# Mutating a nanobody against a SirA-like protein

The target is a SirA-like protein from Bacillota.

Target sequence: MPNILDARGRSCPEPVIITENAIKSNPNSSLKVLVDSYAAVENITRFVTKKGYNVNIEENNHEFTLNIKK

Starting nanobody, numbered sequentially along the chain: QVQLQESGGGLVQAGGSLRLSCAASERSFSSLILGWFRQAPGREREFLAQISPDGKVIYYAESVKDRTTISRDNAKNTVYLEMNNLNADDTGIYFCAAREDERFRLRGPFDYWGQGTQVTVSS

Modelled complex:
């Protein structure tokens, strides 16, 4: 099962930091990150793509799921 | 100027699959965010999917995410849409679209549009 991280309600830069720590712990695992702002989506996406990851983004009721994997 | 040309439309049986292609004649293709939209008769144009220039970031509309795949081949200046398990509600004109990548964004108008290709799903 992929790790699921809930970063909803957290302010910058916390969602990126949580994502970074999860990636460092399991760099080849898939990761699901929950966020609730466009800024968090854009910041996490920019960070993980620079690290070589792919991102599928799903939106539901103004919340977002980032599906991150290599 | 970016010119976009869709192909692969036509008549499809319900339960079947759709595979569309969109070719661009512009050498700046690899720097563009590409997307697919559709418009059913009497309805507003509906976003389906978009893909980043390097293909690493993909965003799907919630209503189609389970049965839709967007992909791109920058060597061929082509973006693709595959959609499975078609039904009558998928009938419409399908449009390829592009916008310049100023940074990845989920929102923003698309600047360049293809002519559209008709897809008709019969039961």

All structures here are computed, so every effect on binding is a prediction and not a measurement.

## The CDR2 strand and its neighbors

Round 1 tests Lys56Ile in the binder's CDR2, which is predicted to weaken binding greatly. Lys56 forms a backbone hydrogen bond with Val55, in a strand of the target, whereas the mutant cannot be placed reliably. Isoleucine has the same backbone groups, so the loss probably comes from replacing a long, flexible, charged side chain with a shorter nonpolar one.

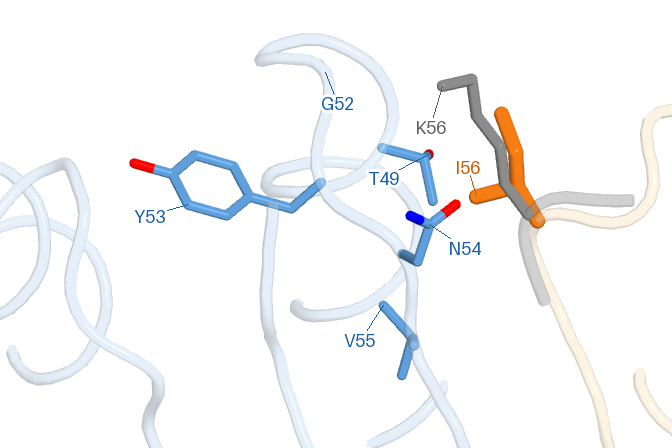
Lys56Ile near target Thr49, Asn54 and Val55, with the old side chain in gray, the new one in orange and target residues in blue. The close-ups each come from a single predicted structure, whose polar contacts are dashed; the text counts only contacts that most of the models share.

Round 2 combines Ile58Pro, Phe104Leu and Arg107Leu, giving a much poorer predicted binder with no dependable pose. In the starting design, Ile58 makes backbone hydrogen bonds with target Val55 and Ile57. In CDR3, Phe104 rests on target Ile57, and Arg107 both touches and hydrogen-bonds to target Tyr38. Proline lacks the amide hydrogen used in strand pairing, making it a plausible culprit, but the three effects cannot be separated.

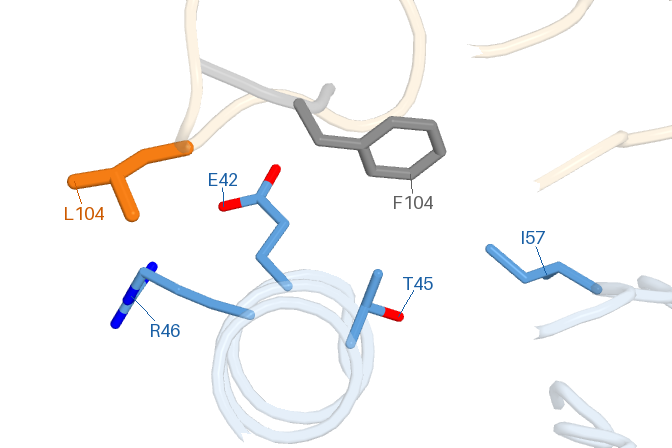
Phe104Leu near target Thr45, Arg46 and Ile57, with the variant overlaid on the earlier design's pose.

## CDR3 against the target helix

In round 3, Leu106Phe leaves predicted binding about the same. Leu106 sits against a largely hydrophobic patch formed by target Tyr38, Val41, Ile57 and Phe64. Phenylalanine keeps these contacts and also reaches target Glu42. The patch seems to accept the larger side chain without rewarding it, and leucine stays.

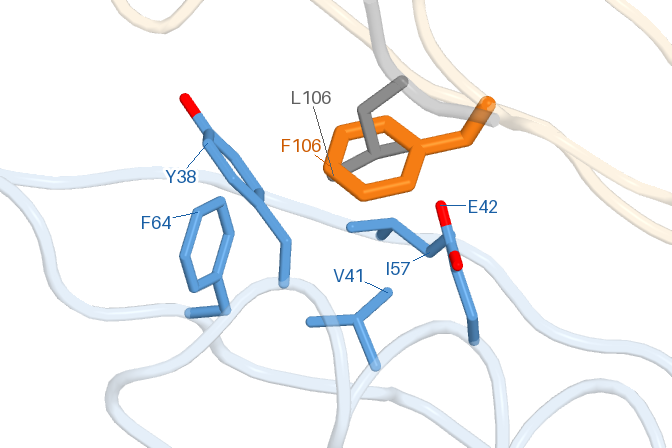
Leu106Phe among target Tyr38, Val41, Glu42, Ile57 and Phe64.

Arg103Lys, in round 4, is computed to be neutral and is not kept. Arg103 has no consistent partner, and lysine only grazes target Arg46. The backbone of binder Leu106 gains a hydrogen bond to target Glu42, to no evident benefit. Exchanging one positive side chain for another at the fringe of the interface appears to matter little.

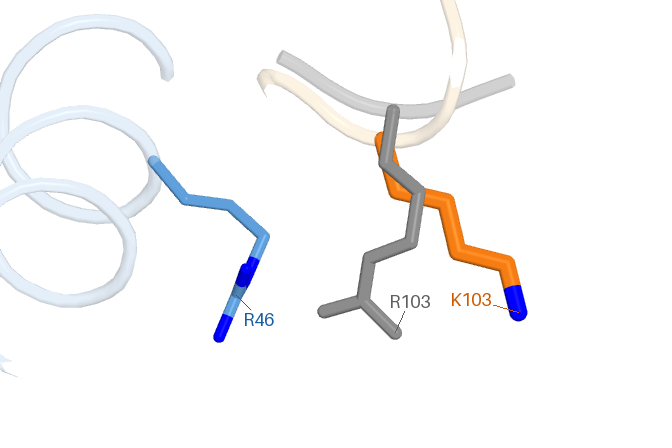
Arg103Lys beside target Arg46.

Round 5 introduces Arg105Tyr, with essentially no predicted effect. Arg105 merely brushes target Glu42, whereas Tyr105 hydrogen-bonds to it through the backbone. Elsewhere, binder Tyr59 gains packing against target Glu59, and binder Arg107 loses its hydrogen bond to target Tyr38. These changes may cancel or may each be minor. The starting design remains the best design so far.

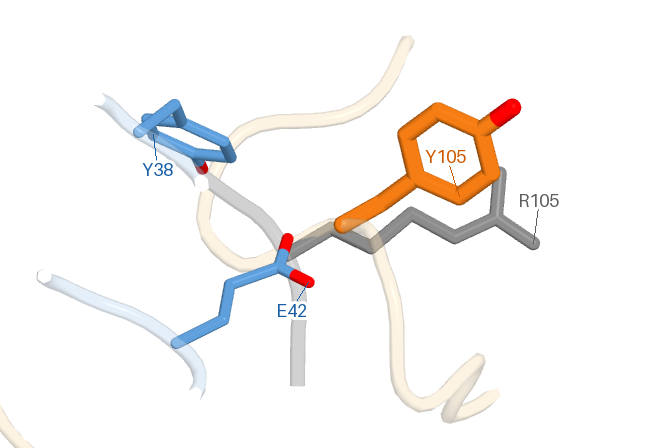
Arg105Tyr with target Tyr38 and Glu42.

## The paired strands and the flanking CDR3 contacts

Round 6 brings together Lys56Ala, Val57Glu and Arg107Ile, and the result is expected to be a far weaker binder. No convincing complex forms. The original residues supply a backbone bond to target Val55, packing on target Thr45 and contacts with target Tyr38, respectively. Shortening the lysine, putting a charge in a packing position or removing the arginine could each contribute.

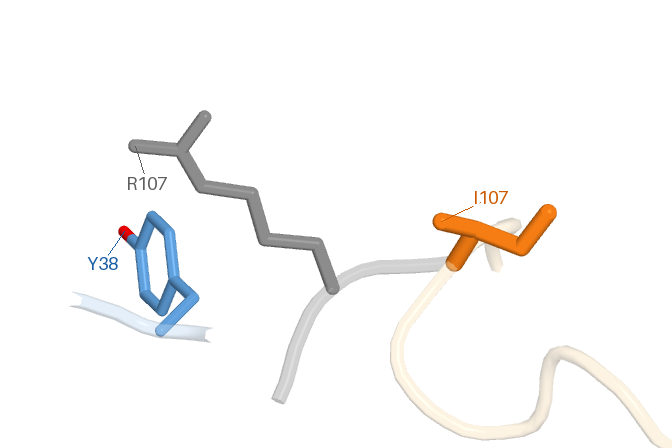
Arg107Ile near target Tyr38, with the variant superimposed on the earlier design's pose.

Ile58Tyr alone, in round 7, is computed to be strongly unfavorable. Ile58 pairs through its backbone with target Val55 and Ile57, and with tyrosine the binding mode becomes uncertain. Tyrosine can make the same backbone bonds in principle, so its bulky ring may be hard to accommodate beside the paired strands.

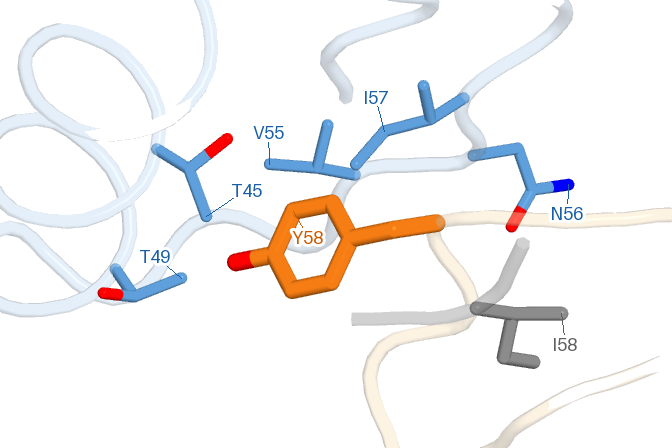
Ile58Tyr laid onto the earlier design's pose, near target Val55, Asn56 and Ile57.

For Val57Ser in round 8, the predicted effect is sharply negative. Binder Val57 packs against Thr45 in the target's helix, while the serine variant finds no reliable placement. Valine is nonpolar and branches close to the backbone, which suits an extended strand. Small, polar serine probably gives up both the packing and that conformational preference.

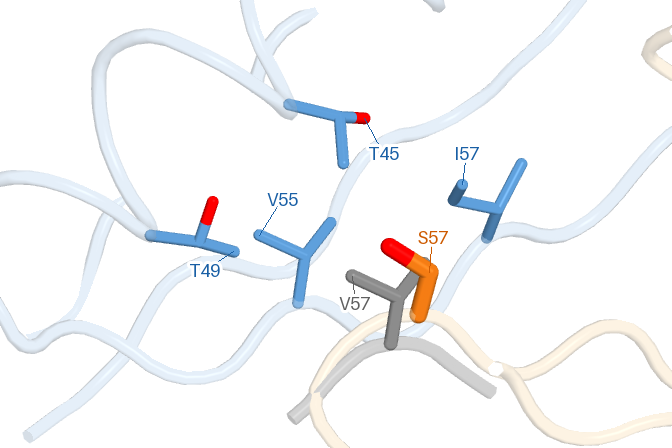
Val57Ser near target Thr45, Thr49, Val55 and Ile57.

Round 9 tries Ile58Val, and predicted binding is practically unchanged. Valine preserves the backbone bonds to target Val55 and Ile57 and adds contact with target Asn56. Set beside the tyrosine result, this suggests that a compact, branched residue is enough to support the pairing. With no gain, Ile58 is retained.

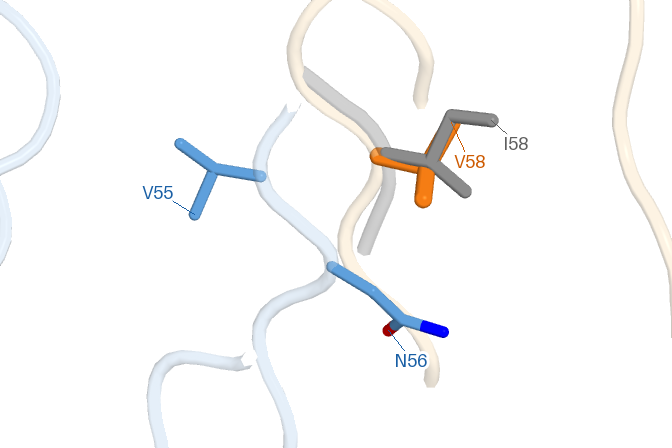
Ile58Val next to target Val55 and Asn56.

In round 10, Val57Leu, Phe104Leu and Arg107Leu together are predicted to weaken binding severely. The model no longer settles on a pose that would preserve the original contacts with target Thr45, Ile57 and Tyr38. Leucine is hydrophobic, but it differs in shape from each residue it replaces. The two CDR3 mutations also appeared in round 2, which casts suspicion on them without isolating either.

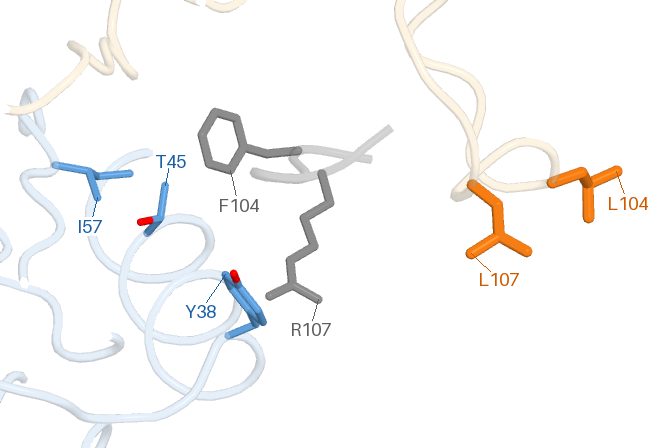
Arg107Leu and Phe104Leu near target Tyr38, Thr45 and Ile57, with the variant overlaid on the earlier design's pose.

## The base and tip of CDR3

Round 11 makes Phe110Trp, which yields a much better predicted binder. Neither side chain has a steady contact with the target, and binder Arg107 even loses its hydrogen bond to target Tyr38, so the contacts do not explain the gain. The larger ring might brace CDR3 in a useful shape, though that is conjecture. This variant becomes the best design so far, and later rounds carry Trp110.

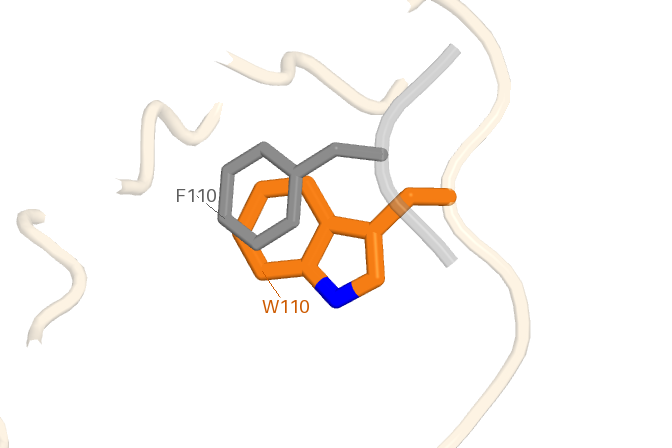
Phe110Trp, with no target residue close enough to be drawn.

Arg103Glu, in round 12, is computed to be neutral. In the Trp110 design, Arg103 lies near the like charge of target Arg46. Glutamate packs against that arginine and forms a salt bridge with it, while binder Val57 loses contact with target Ile57. That loss, or the cost of drawing charges out of water, may offset the attraction. The mutation is not adopted in this round.

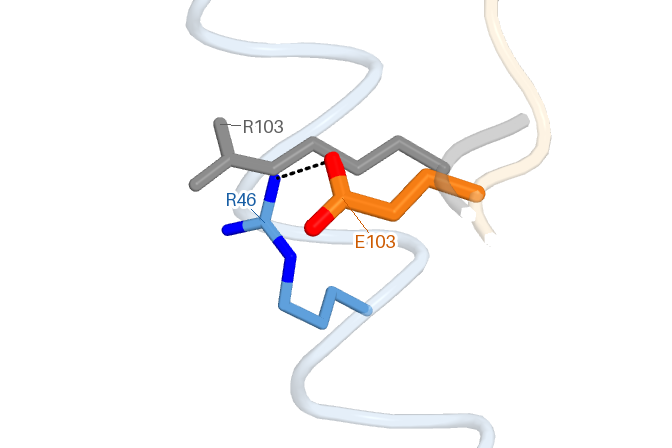
Arg103Glu beside target Arg46.

With Leu106Ser in round 13, the design is expected to be a much weaker binder. Where leucine covers target Tyr38, Val41, Ile57 and Phe64, serine only skims Tyr38. Binder Val57 also loses its packing on target Ile57. A short polar side chain presumably leaves the hydrophobic patch unfilled.

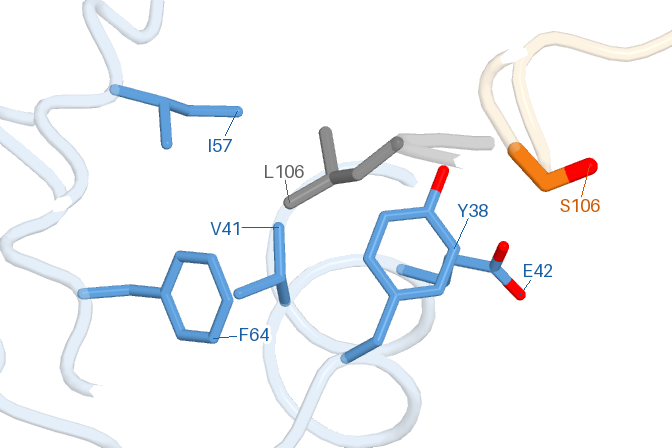
Leu106Ser facing target Tyr38, Val41, Ile57 and Phe64.

Round 14 tests Leu106Gly, whose predicted effect is also strongly negative. Glycine removes the side chain that filled the patch and makes the loop more flexible, and no trustworthy pose remains. Since phenylalanine is tolerated here and serine and glycine are not, this position appears to need substantial nonpolar volume.

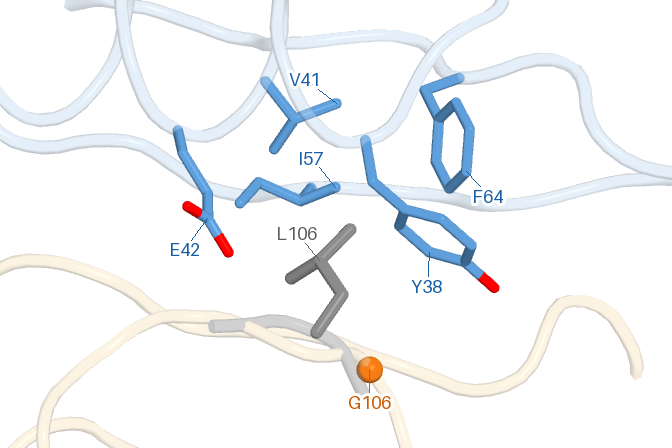
Leu106Gly facing target Tyr38, Val41, Ile57 and Phe64.

## Across the strand and helix faces

Round 15 combines Leu34Met, Lys56Arg and Arg103Glu, and the set is predicted to strengthen binding. Position 34, in CDR1, has no steady target contact before or after. In the Trp110 design, Lys56 packs on target Asn54 and pairs with the backbone of target Val55. Arg56 keeps both interactions, adds a hydrogen bond to Asn54, and touches target Gly52 while hydrogen-bonding to its backbone. Glu103 again forms the salt bridge with target Arg46, and binder Leu106 loses contact with target Ile57.

Arginine's long reach and multiple hydrogen-bond donors offer an appealing explanation, especially as Arg103Glu was neutral alone. However, an indirect effect of Met34 or cooperation among the mutations cannot be excluded. All three are carried forward in the new best design so far.

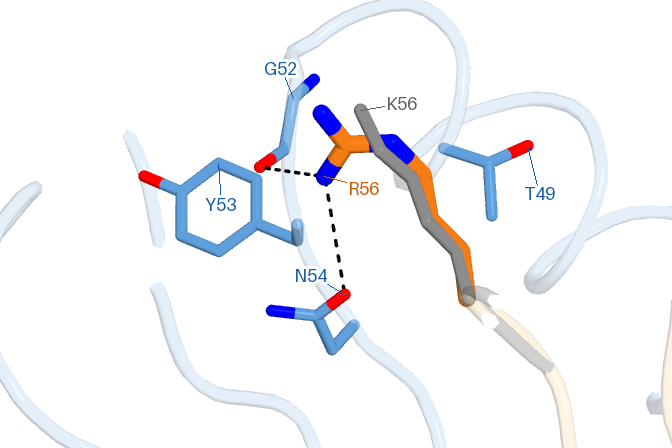
Lys56Arg near target Thr49, Gly52, Tyr53 and Asn54.

Round 16 applies Arg56Lys, Ile58Thr and Leu106Pro, a combination computed to be highly unfavorable. Lys56 keeps its backbone bond and touches target Thr49, but gives up the contacts with Gly52 and Asn54. Thr58 preserves the strand pairing and adds a hydrogen bond to target Asn56. Pro106 retains only target Tyr38, losing the packing on Val41 and Phe64 and the backbone bond to Glu42, which proline cannot donate.

In the binder's framework, Lys65 gains a salt bridge with target Glu58, while Glu62 loses its hydrogen bond to the backbone of target Asn61. The bridge from binder Glu103 to target Arg46 also disappears. The losses at positions 56 and 106 are plausible causes, though their shares are unknown.

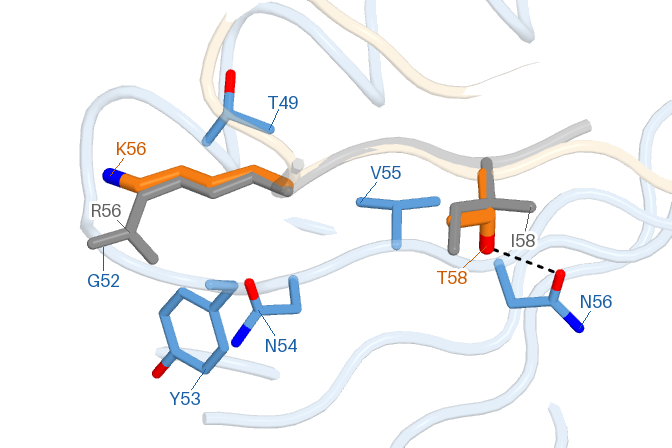
Arg56Lys and Ile58Thr along target Gly52, Asn54, Val55 and Asn56.

In round 17, Tyr59Met, Arg105Lys and Leu106Thr give a poorer predicted binder. Met59 packs on target Ile57, Glu59 and Phe64 but lacks tyrosine's hydrogen bond to Glu59. Arg105 has a salt bridge with target Glu42 in the best design so far, and lysine makes only glancing contact there. Thr106 keeps most of leucine's interactions but no longer reaches target Phe64.

Binder Tyr60 and Glu62 gain backbone bonds to target Glu59, and binder Arg56 gains contact with target Thr49. However, Glu62 loses its packing on Glu59 and its bond to target Asn61. The new contacts apparently fail to make up for the losses, and no single mutation can be blamed.

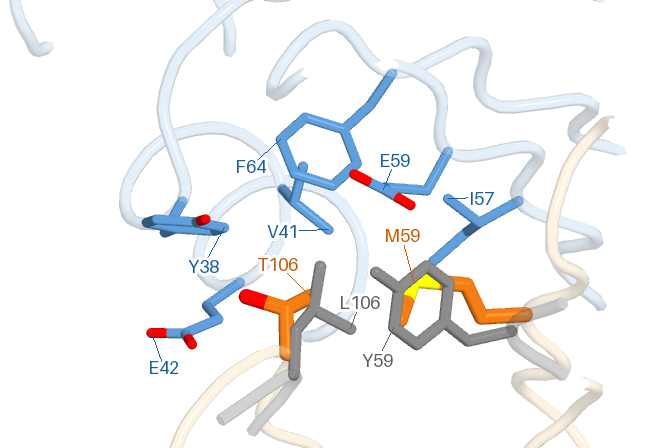
Leu106Thr and Tyr59Met near target Tyr38, Val41, Ile57, Glu59 and Phe64.

Tyr59Trp, in round 18, is predicted to weaken binding substantially. Tryptophan touches more of the target, covering Tyr38, Ile57, Glu59 and Phe64, yet loses the hydrogen bond to Glu59. Binder Leu106 loses contact with target Val41, and binder Glu62 loses its contacts with target Glu59 and Asn61, although binder Lys65 gains a salt bridge with target Glu58. The large ring may crowd the patch that Leu106 occupies. Methionine also lacks the hydrogen bond, so tyrosine's hydroxyl may matter as well.

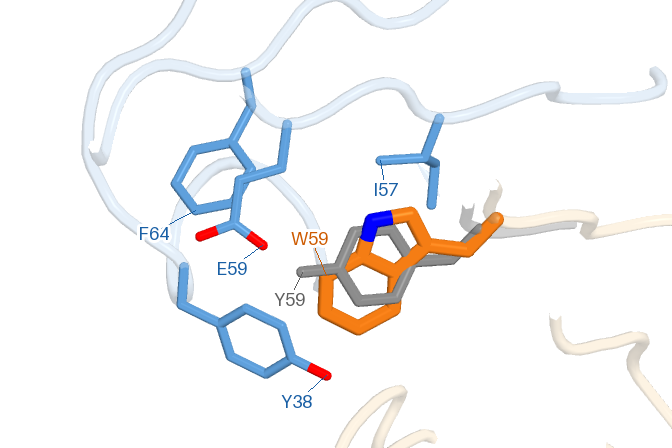
Tyr59Trp among target Tyr38, Ile57, Glu59 and Phe64.

Round 19 tests Glu100Val in CDR3, and the predicted effect is negative. Neither residue makes a steady target contact, so the interface offers no direct explanation. Glutamate may help shape the loop from within, and it stays.

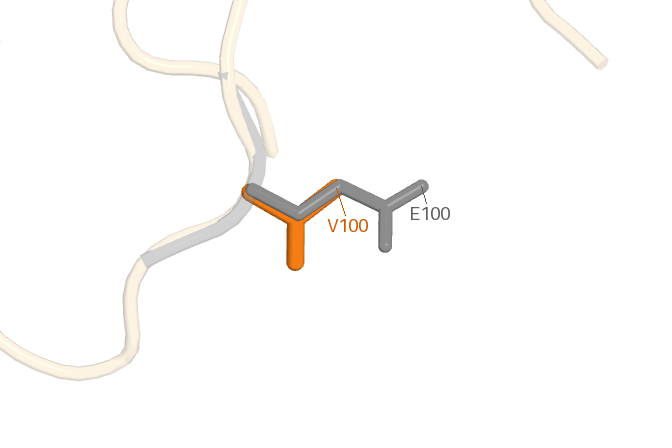
Glu100Val, with no target residue near enough to be shown.

## What the predictions favor at this interface

The best design overall comes from round 15 and carries Leu34Met, Lys56Arg, Arg103Glu and Phe110Trp. It is expected to be a much stronger binder than the starting nanobody, and its modeled interface is moderately confident.

Final sequence: QVQLQESGGGLVQAGGSLRLSCAASERSFSSLIMGWFRQAPGREREFLAQISPDGRVIYYAESVKDRTTISRDNAKNTVYLEMNNLNADDTGIYFCAAREDEEFRLRGPWDYWGQGTQVTVSS

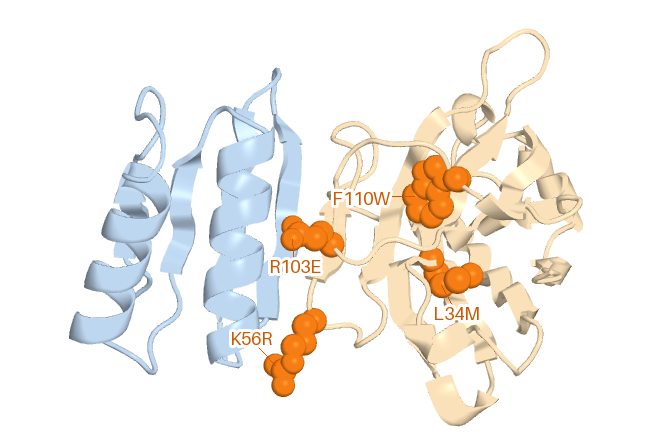
The final complex, with the target in pale blue, the binder in pale orange and side chains that differ from the start as orange spheres.

The predictions favor a binder that pairs its backbone with target Val55 and Ile57, using CDR2 positions 56 and 58 and framework Tyr60. Position 56 suits a long, basic side chain, with arginine reaching target Gly52 and Asn54. Position 57 favors valine against target Thr45, position 58 a compact branched residue such as isoleucine or valine, and position 59 a tyrosine that can hydrogen-bond to target Glu59.

In CDR3, the models favor leucine or phenylalanine at position 106 to fill the patch around target Tyr38, Val41 and Phe64. Phe104 and Arg107 are prudent to keep, although they were only replaced in combinations. The salt bridges from binder Glu103 to target Arg46 and from binder Arg105 to target Glu42 fit the helix's charges, but single mutations at those positions were neutral. Away from the target, Trp110 and Glu100 are preferred for reasons the contacts do not reveal.

The changes to avoid, according to these predictions, are isoleucine at 56, serine at 57, oversized rings at 58 or 59, and small residues at 106. Proline is also suspect at 58 and 106, where the backbone makes hydrogen bonds to the target.